The target is a DUF4168 domain-containing protein from Cyanobacteriota.

Target sequence: MRLTMFTANRARFTLLAITLGMLVTSCSESKVSQCNKLIEIANRAVEGVQTASENPRPDSIESMNKIADVANNARSEMEALQLTDERLQGYQTRFVTMYTATNQATRELVTAAQAKDAEGAQRAFEALQTATAQEEPLVNEVNAYCEPQSASPVPTPASPASP

Starting minibinder: QYYLNTPDAEAERARRNGEPPSRRRRKSPRRIILELALELVIEQLGDDGDDEAARVIERPADVVAAVRAA

Here is the predicted structure of the unmutated complex.
């Protein structure tokens, strides 16, 4: 019995065309570029939170509504990122989770406080503490991963002045 | 560009680079958010008495003061 009629040339051409198309049309975004996109969103959120408290302070409800808006905007921008780096995808998910929880807890706190619902306010405040506690480890891990060289700090003598 | 610039992260980077610590340190986003939340609770619920506000935050007064001051 002959081998089944296998037209290797047609199969090879099909595979080659698919492979060439993928290679020609795809430029994977670098880890550095992906890191920068994620970091820019998170830094804007940091700045937005700081701005919410800087002016002669609006009333507490207005300030907390600004915090909620900052968190929701950061969540939306972070969720829209299209990343290929698997570790950055994990950080993206954790940021989205943190911003979602922060927004939800902030909105619940405003609602409960305005309604004089002390038990609801207590639950929302605890949720806000939990959500915001995620920030420090997340920031530290992203900075460590995205830094081009992990710190192996060599005691460096003072550099001469630049020309 | 490559660095998330929370105040703690800035201090760590400055320490690694041998730079002097900043004289004026910004509050972290978490601290800002929690301080604003405490102000909201006190403003809206404080009319019911200090005990009600303290229950909401479940903090002794010295812990609340430390969060506000730091």
């Amino acid at each position: 019995m002959r081998l089944t009629m296998f037209t290797a040339n047609r199969a090879r051409f099909t595979l080659l065309a698919i492979t060439l198309g993928m290679l020609v049309t795809s430029c994977s975004e670098s880890k550095v570029s992906q890191c920068n996109k994620l970091i820019e969103i998170a830094n804007r959120a940091v700045e937005g939170v700081q701005t919410a408290s800087e002016n002669p302070r609006p009333d507490s409800i207005e300030s907390m509504n600004k915090i909620a808006d900052v968190a929701n905007n950061a969540r939306s921008e972070m969720e829209a990122l299209q990343l290929t780096d698997e570790r950055l995808q994990g950080y993206q998910t954790r940021f989205v989770t943190m911003y979602t929880a922060t927004n939800q807890a902030t909105r619940e706190l405003v609602t409960a406080a305005q309604a004089k619902d002390a038990e609801g306010a207590q639950r929302a405040f605890e949720a806000l503490q939990t959500a915001t506690a995620q920030e420090e480890p997340l920031v530290n891990e992203v900075n460590a991963y995205c830094e081009p060289q992990s710190a192996s700090p060599v005691p460096t003598p003072a550099s001469p002045a630049s020309p | 560009q490559y660095y998330l610039n929370t105040p703690d992260a800035e201090a760590e980077r400055a320490r690694r680079n041998g730079e002097p610590p900043s004289r004026r340190r910004r509050k972290s986003p978490r601290r800002i958010i929690l301080e604003l939340a405490l102000e909201l609770v006190i403003e809206q619920l404080g009319d019911d008495g200090d005990d009600e506000a303290a229950r909401v935050i479940e903090r002794p007064a010295d812990v609340v003061a430390a969060v506000r001051a730091a």

All structures and binding effects here are computed predictions, not measurements.

Binder I32 touches target V49 and Q50, while binder L36 meets R57, S63 and I67. Does swapping I to V at position 32 and L to F at position 36 weaken the interaction?

No, predicted binding is essentially unaffected, so the starting design remains our reference, the best design so far. V32 touches target V49 and S53, and F36 lies against A52, S53, S63 and I67. This patch seems to accept different hydrophobic shapes.

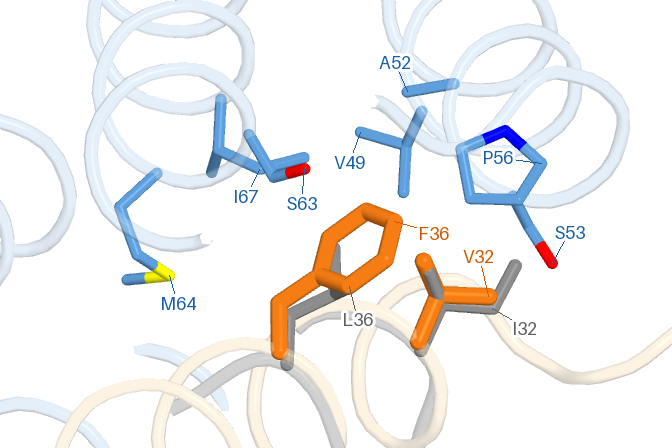
I to V at 32 and L to F at 36 near target V49, S53 and I67, with old side chains gray, new ones orange and target residues blue. In every panel, a dashed line is a polar contact in that particular model; the description keeps to bonds found in a majority of the models.

Binder Y2 rests on target N36, and Y3 touches N143 and makes a backbone hydrogen bond to N43. How does Y to F at both positions alter the interaction?

The modelled interaction is about as strong as before. F2 adds a backbone bond to target N36 and reaches I39 and E40, while F3 keeps the old contacts. Neither tyrosine hydroxyl appears necessary.

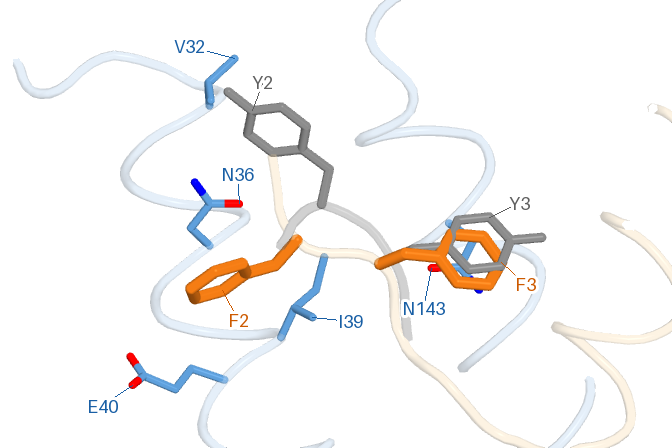
Y to F at 2 and 3, with target N36, I39, E40 and N143.

P60, in the binder's third helix, has no lasting contact with the target. Does P to M at position 60 make the binder less effective?

No, it is predicted to be far more effective, and this variant becomes the reference. M60 settles against target F125, which binder L34 now touches too. A flexible, hydrophobic methionine suits an aromatic ring, and removing proline may also steady the helix.

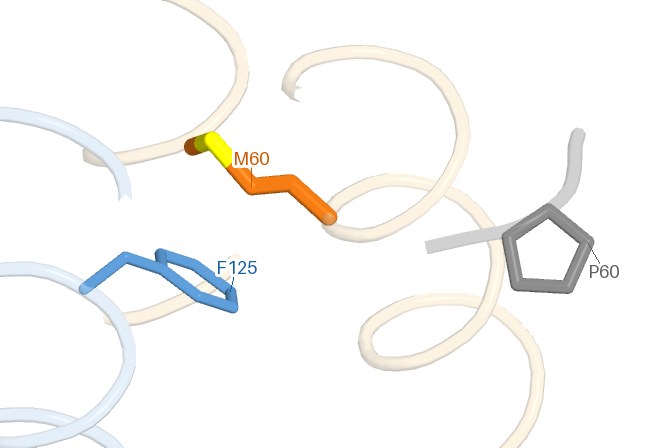
P to M at 60 beside target F125, with the old binder overlaid on the new pose.

Binder N5 makes a backbone hydrogen bond to target N43, and binder D8 sits near the similarly negative target E136. Is a variant with N to I at position 5 and D to P at position 8 worse than the reference?

No, its computed binding is better, and both swaps carry forward. I5 keeps the backbone bond and touches target I39 and V139, while P8 meets I39 and C146. Added nonpolar contact and relief from charge repulsion could both help, though neither swap is tested alone.

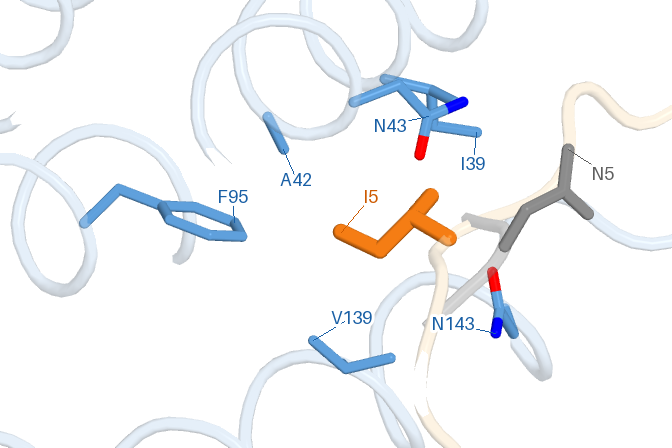
N to I at 5, with target I39, N43 and V139.

Binder Y3 now only grazes target V46. Does Y to A at position 3 weaken the interaction?

No, the prediction hardly moves. A3 makes a backbone bond to target N36, and its neighbours in the loop trade some contacts for others. The ring looks dispensable, perhaps because this loop can settle in several ways.

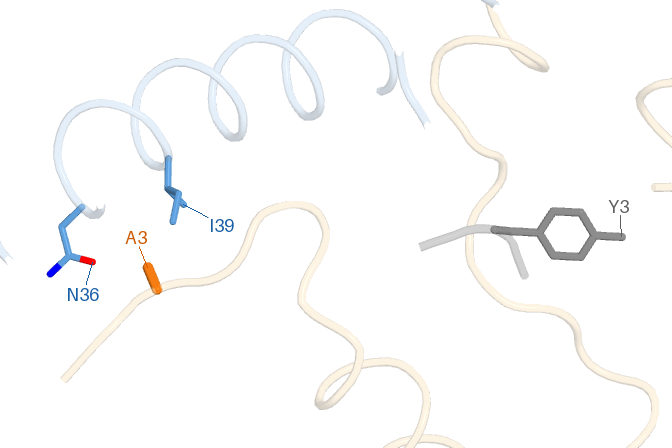
Y to A at 3 near target N36 and I39, with the old binder overlaid on the new pose.

L40, in the binder's second helix, nestles among target S60, I61, M64, L109, V110 and A113. What does L to I at position 40 do to the interaction?

It leaves predicted binding much the same. I40 keeps target S60, I61 and M64 but loses the rest, while binder L36 shifts toward S60 and M64. That adjustment may offset the shorter reach of isoleucine.

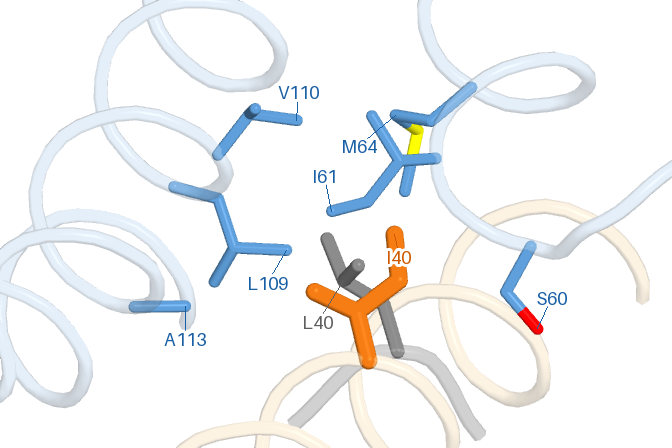
L to I at 40, among target S60, I61, M64, L109, V110 and A113.

Binder I5 lies against target I39 and V139, with its backbone bonded to N43. Does I to E at position 5 render the binder less effective?

No, it is expected to be about equally effective. E5 merely brushes target V139, so the isoleucine's contacts seem to matter little. This hints, without proving it, that the earlier gain owes more to position 8.

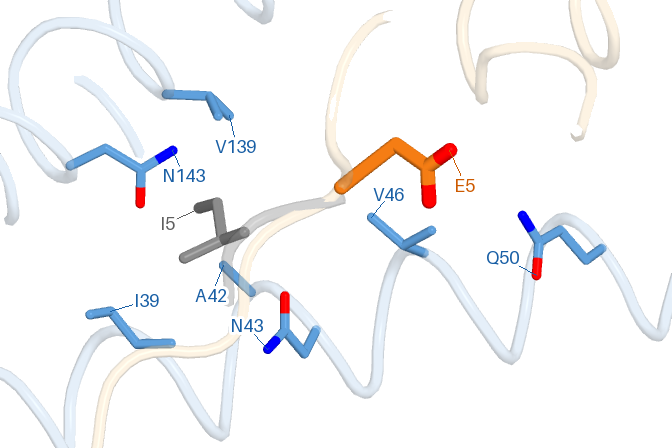
I to E at 5, near target I39, N43 and V139.

Binder E39 skims target S60, and binder V56 touches A118 and Q122. Does a variant with E to D at position 39 and V to T at position 56 bind worse than the reference?

No, the two are predicted to be roughly equivalent. D39 still skims target S60, and T56 keeps Q122 but loses A118. Threonine is close to valine in shape, which may explain the tolerance.

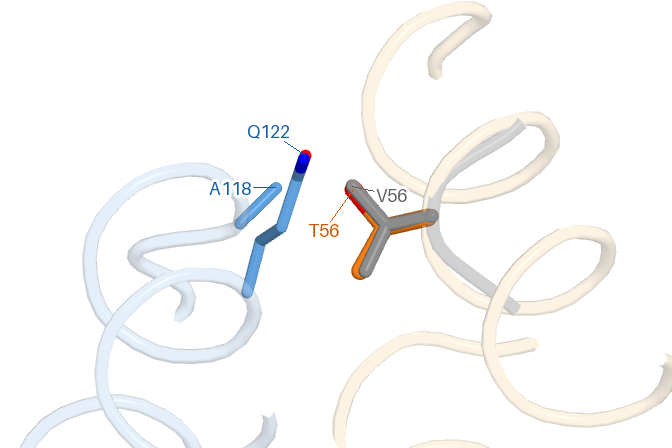
V to T at 56, beside target A118 and Q122.

G49 sits in a binder loop and makes no consistent target contact. How does G to P at position 49 change the interaction?

Computed binding is practically unaltered. P49 also stays clear of the target, and the loop apparently accepts a stiffer residue without benefiting from it.

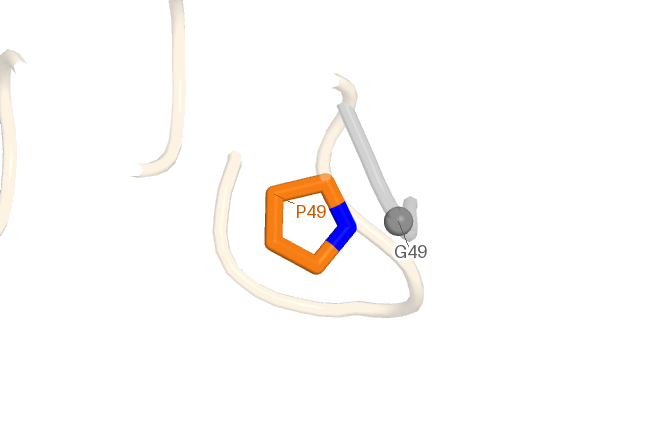
G to P at 49, with no target residue close enough to draw.

Binder V41 touches target L109, while binder E52 meets A118 and lies near the like-charged E119. Does swapping V to H at position 41 and E to D at position 52 make the binder less effective?

Yes, it is predicted to be less effective. H41 reaches target L109, A113 and A121, D52 scarcely meets A118, and binder L45 loses A118. A bulkier, polar histidine may fit this nonpolar patch poorly, but the shorter aspartate could also be responsible.

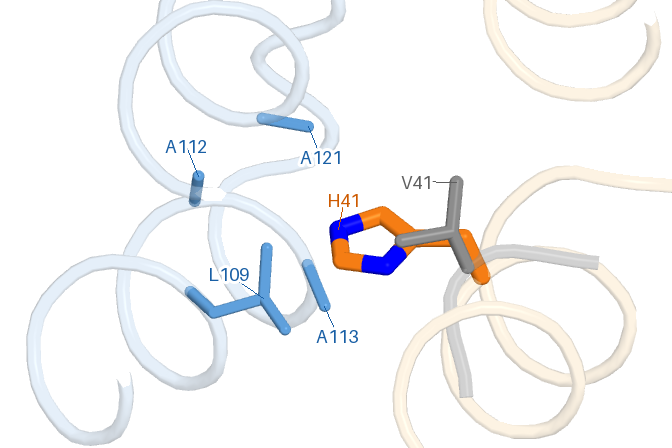
V to H at 41, with target L109, A113 and A121.

Binder L4 leans on target V46. Is the variant with L to M at position 4 a poorer binder than the reference?

No, its modelled binding is comparable. M4 makes only glancing contact with target N43, V46 and N143, and binder I5 loses its backbone bond to N43. The precise contacts here again seem to count for little.

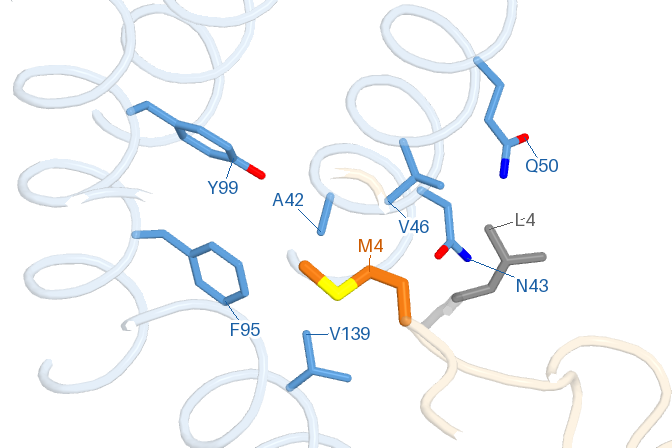
L to M at 4, near target N43, V46 and V139.

Binder I5 contacts target I39, V139 and N43, while T6 lightly brushes I39, N43 and N143. Does swapping I to S at position 5 and T to Y at position 6 weaken the interaction?

No, its predicted strength is essentially unchanged. S5 just grazes target N43, and Y6 finds no stable partner, further suggesting that position 5 need not be hydrophobic.

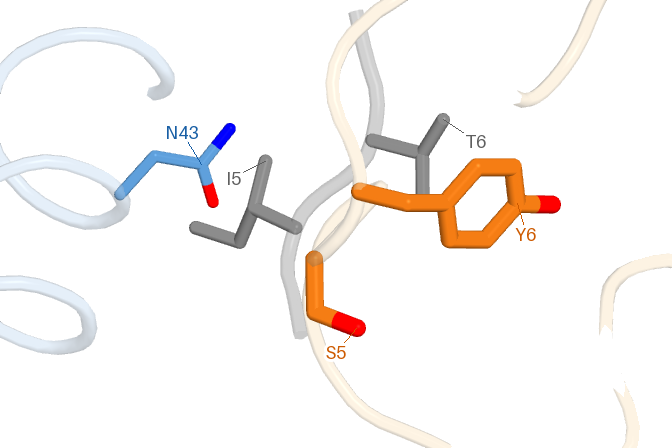
I to S at 5 and T to Y at 6 near target N43, with the old binder overlaid on the new pose.

Binder P7 rests against target I39. How does P to L at position 7 affect the interaction?

It makes little difference to computed binding. L7 touches the same target isoleucine, so either nonpolar side chain seems adequate.

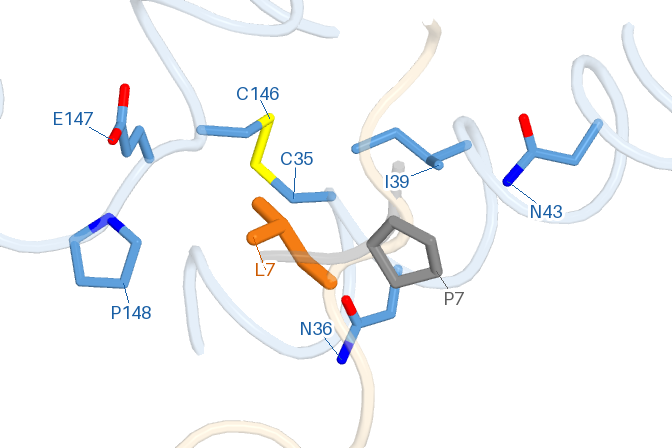
P to L at 7, near target N36, I39 and C146.

Binder L34 sits against target F125, L128 and Q129, and binder E43 hydrogen-bonds to S60. Does swapping L to Q at position 34 and E to Y at position 43 leave the binder less effective?

Yes, predicted binding is weaker. Q34 only skims target F125, Q129 and T132, and Y43 trades the S60 bond for contact with P58 and D59. Binder R30 also loses its hydrogen bonds to Q129 and T132. Polar glutamine probably covers this hydrophobic patch poorly, although its effect cannot be separated from the tyrosine's.

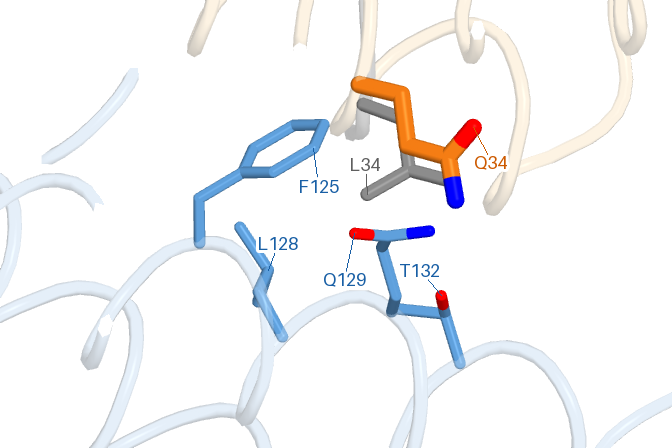
L to Q at 34, with target F125, L128, Q129 and T132.

In the reference, binder E43 still bonds to target S60. Is a variant with only E to Q at position 43 worse at binding?

No, it is predicted to be about equal. Q43 keeps the bond to target S60, suggesting that a neutral amide serves as well as a charged group here.

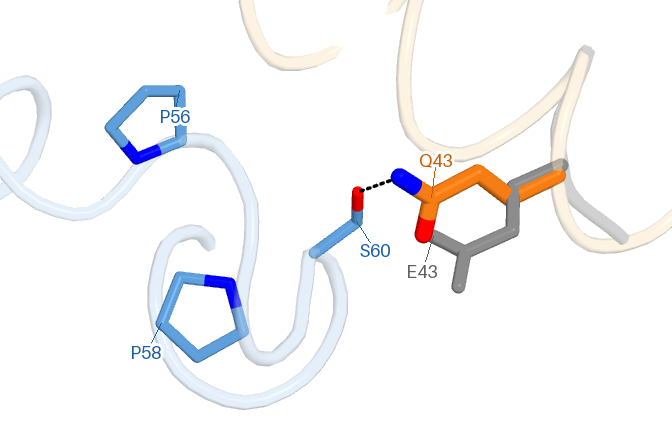
E to Q at 43, near target P56, P58 and S60.

Binder L34 and V63 both touch target F125 and Q129, and L34 also meets L128. Does swapping L to F at position 34 and V to L at position 63 weaken the interaction?

Yes, the modelled interaction weakens. Both new residues keep the same partners, while binder I33 loses target T132. The contacts alone explain little, but enlarging both side chains on one patch may crowd it.

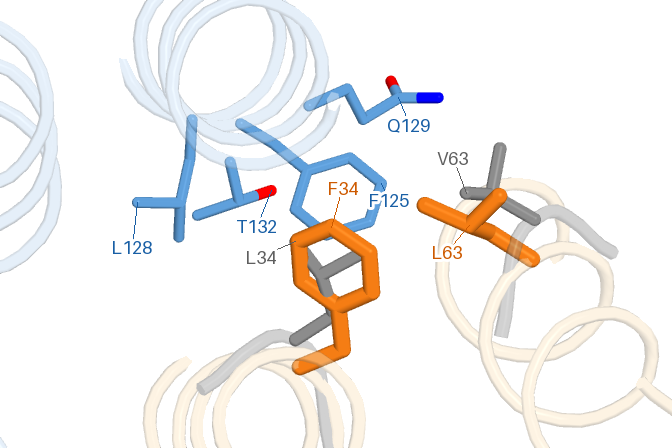
L to F at 34 and V to L at 63, with target F125, L128, Q129 and T132.

The best design overall carries P to M at position 60, N to I at position 5 and D to P at position 8. It is predicted to bind far better than the start, with a confidently modelled interface.

Final sequence: QYYLITPPAEAERARRNGEPPSRRRRKSPRRIILELALELVIEQLGDDGDDEAARVIERMADVVAAVRAA

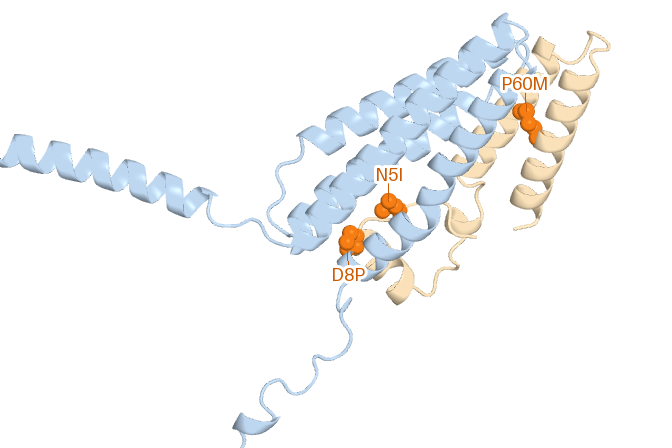
The final complex, with the target pale blue, the binder pale orange and side chains that differ from the start as orange spheres.

For this target, the predictions favor a hydrophobic face on the binder's second helix, formed by P29, I32, I33, L34, L36, A37, L40 and V41, with room for conservative swaps at 32, 36 and 40. The clearest gain comes from methionine in place of proline at 60, joining binder L34 and V63 around target F125. Binder R26 and R30 supply hydrogen bonds, as does either glutamate or glutamine at 43.

Near the binder's N terminus, positions 2 to 7 are forgiving, while a nonpolar residue such as proline at 8 looks preferable to an acid near target E136. The predictions disfavor histidine at 41 with aspartate at 52, glutamine at 34 with tyrosine at 43, and extra bulk at both 34 and 63. Those paired swaps leave individual blame uncertain, but they point toward keeping 34, 41 and 63 hydrophobic and moderate in size.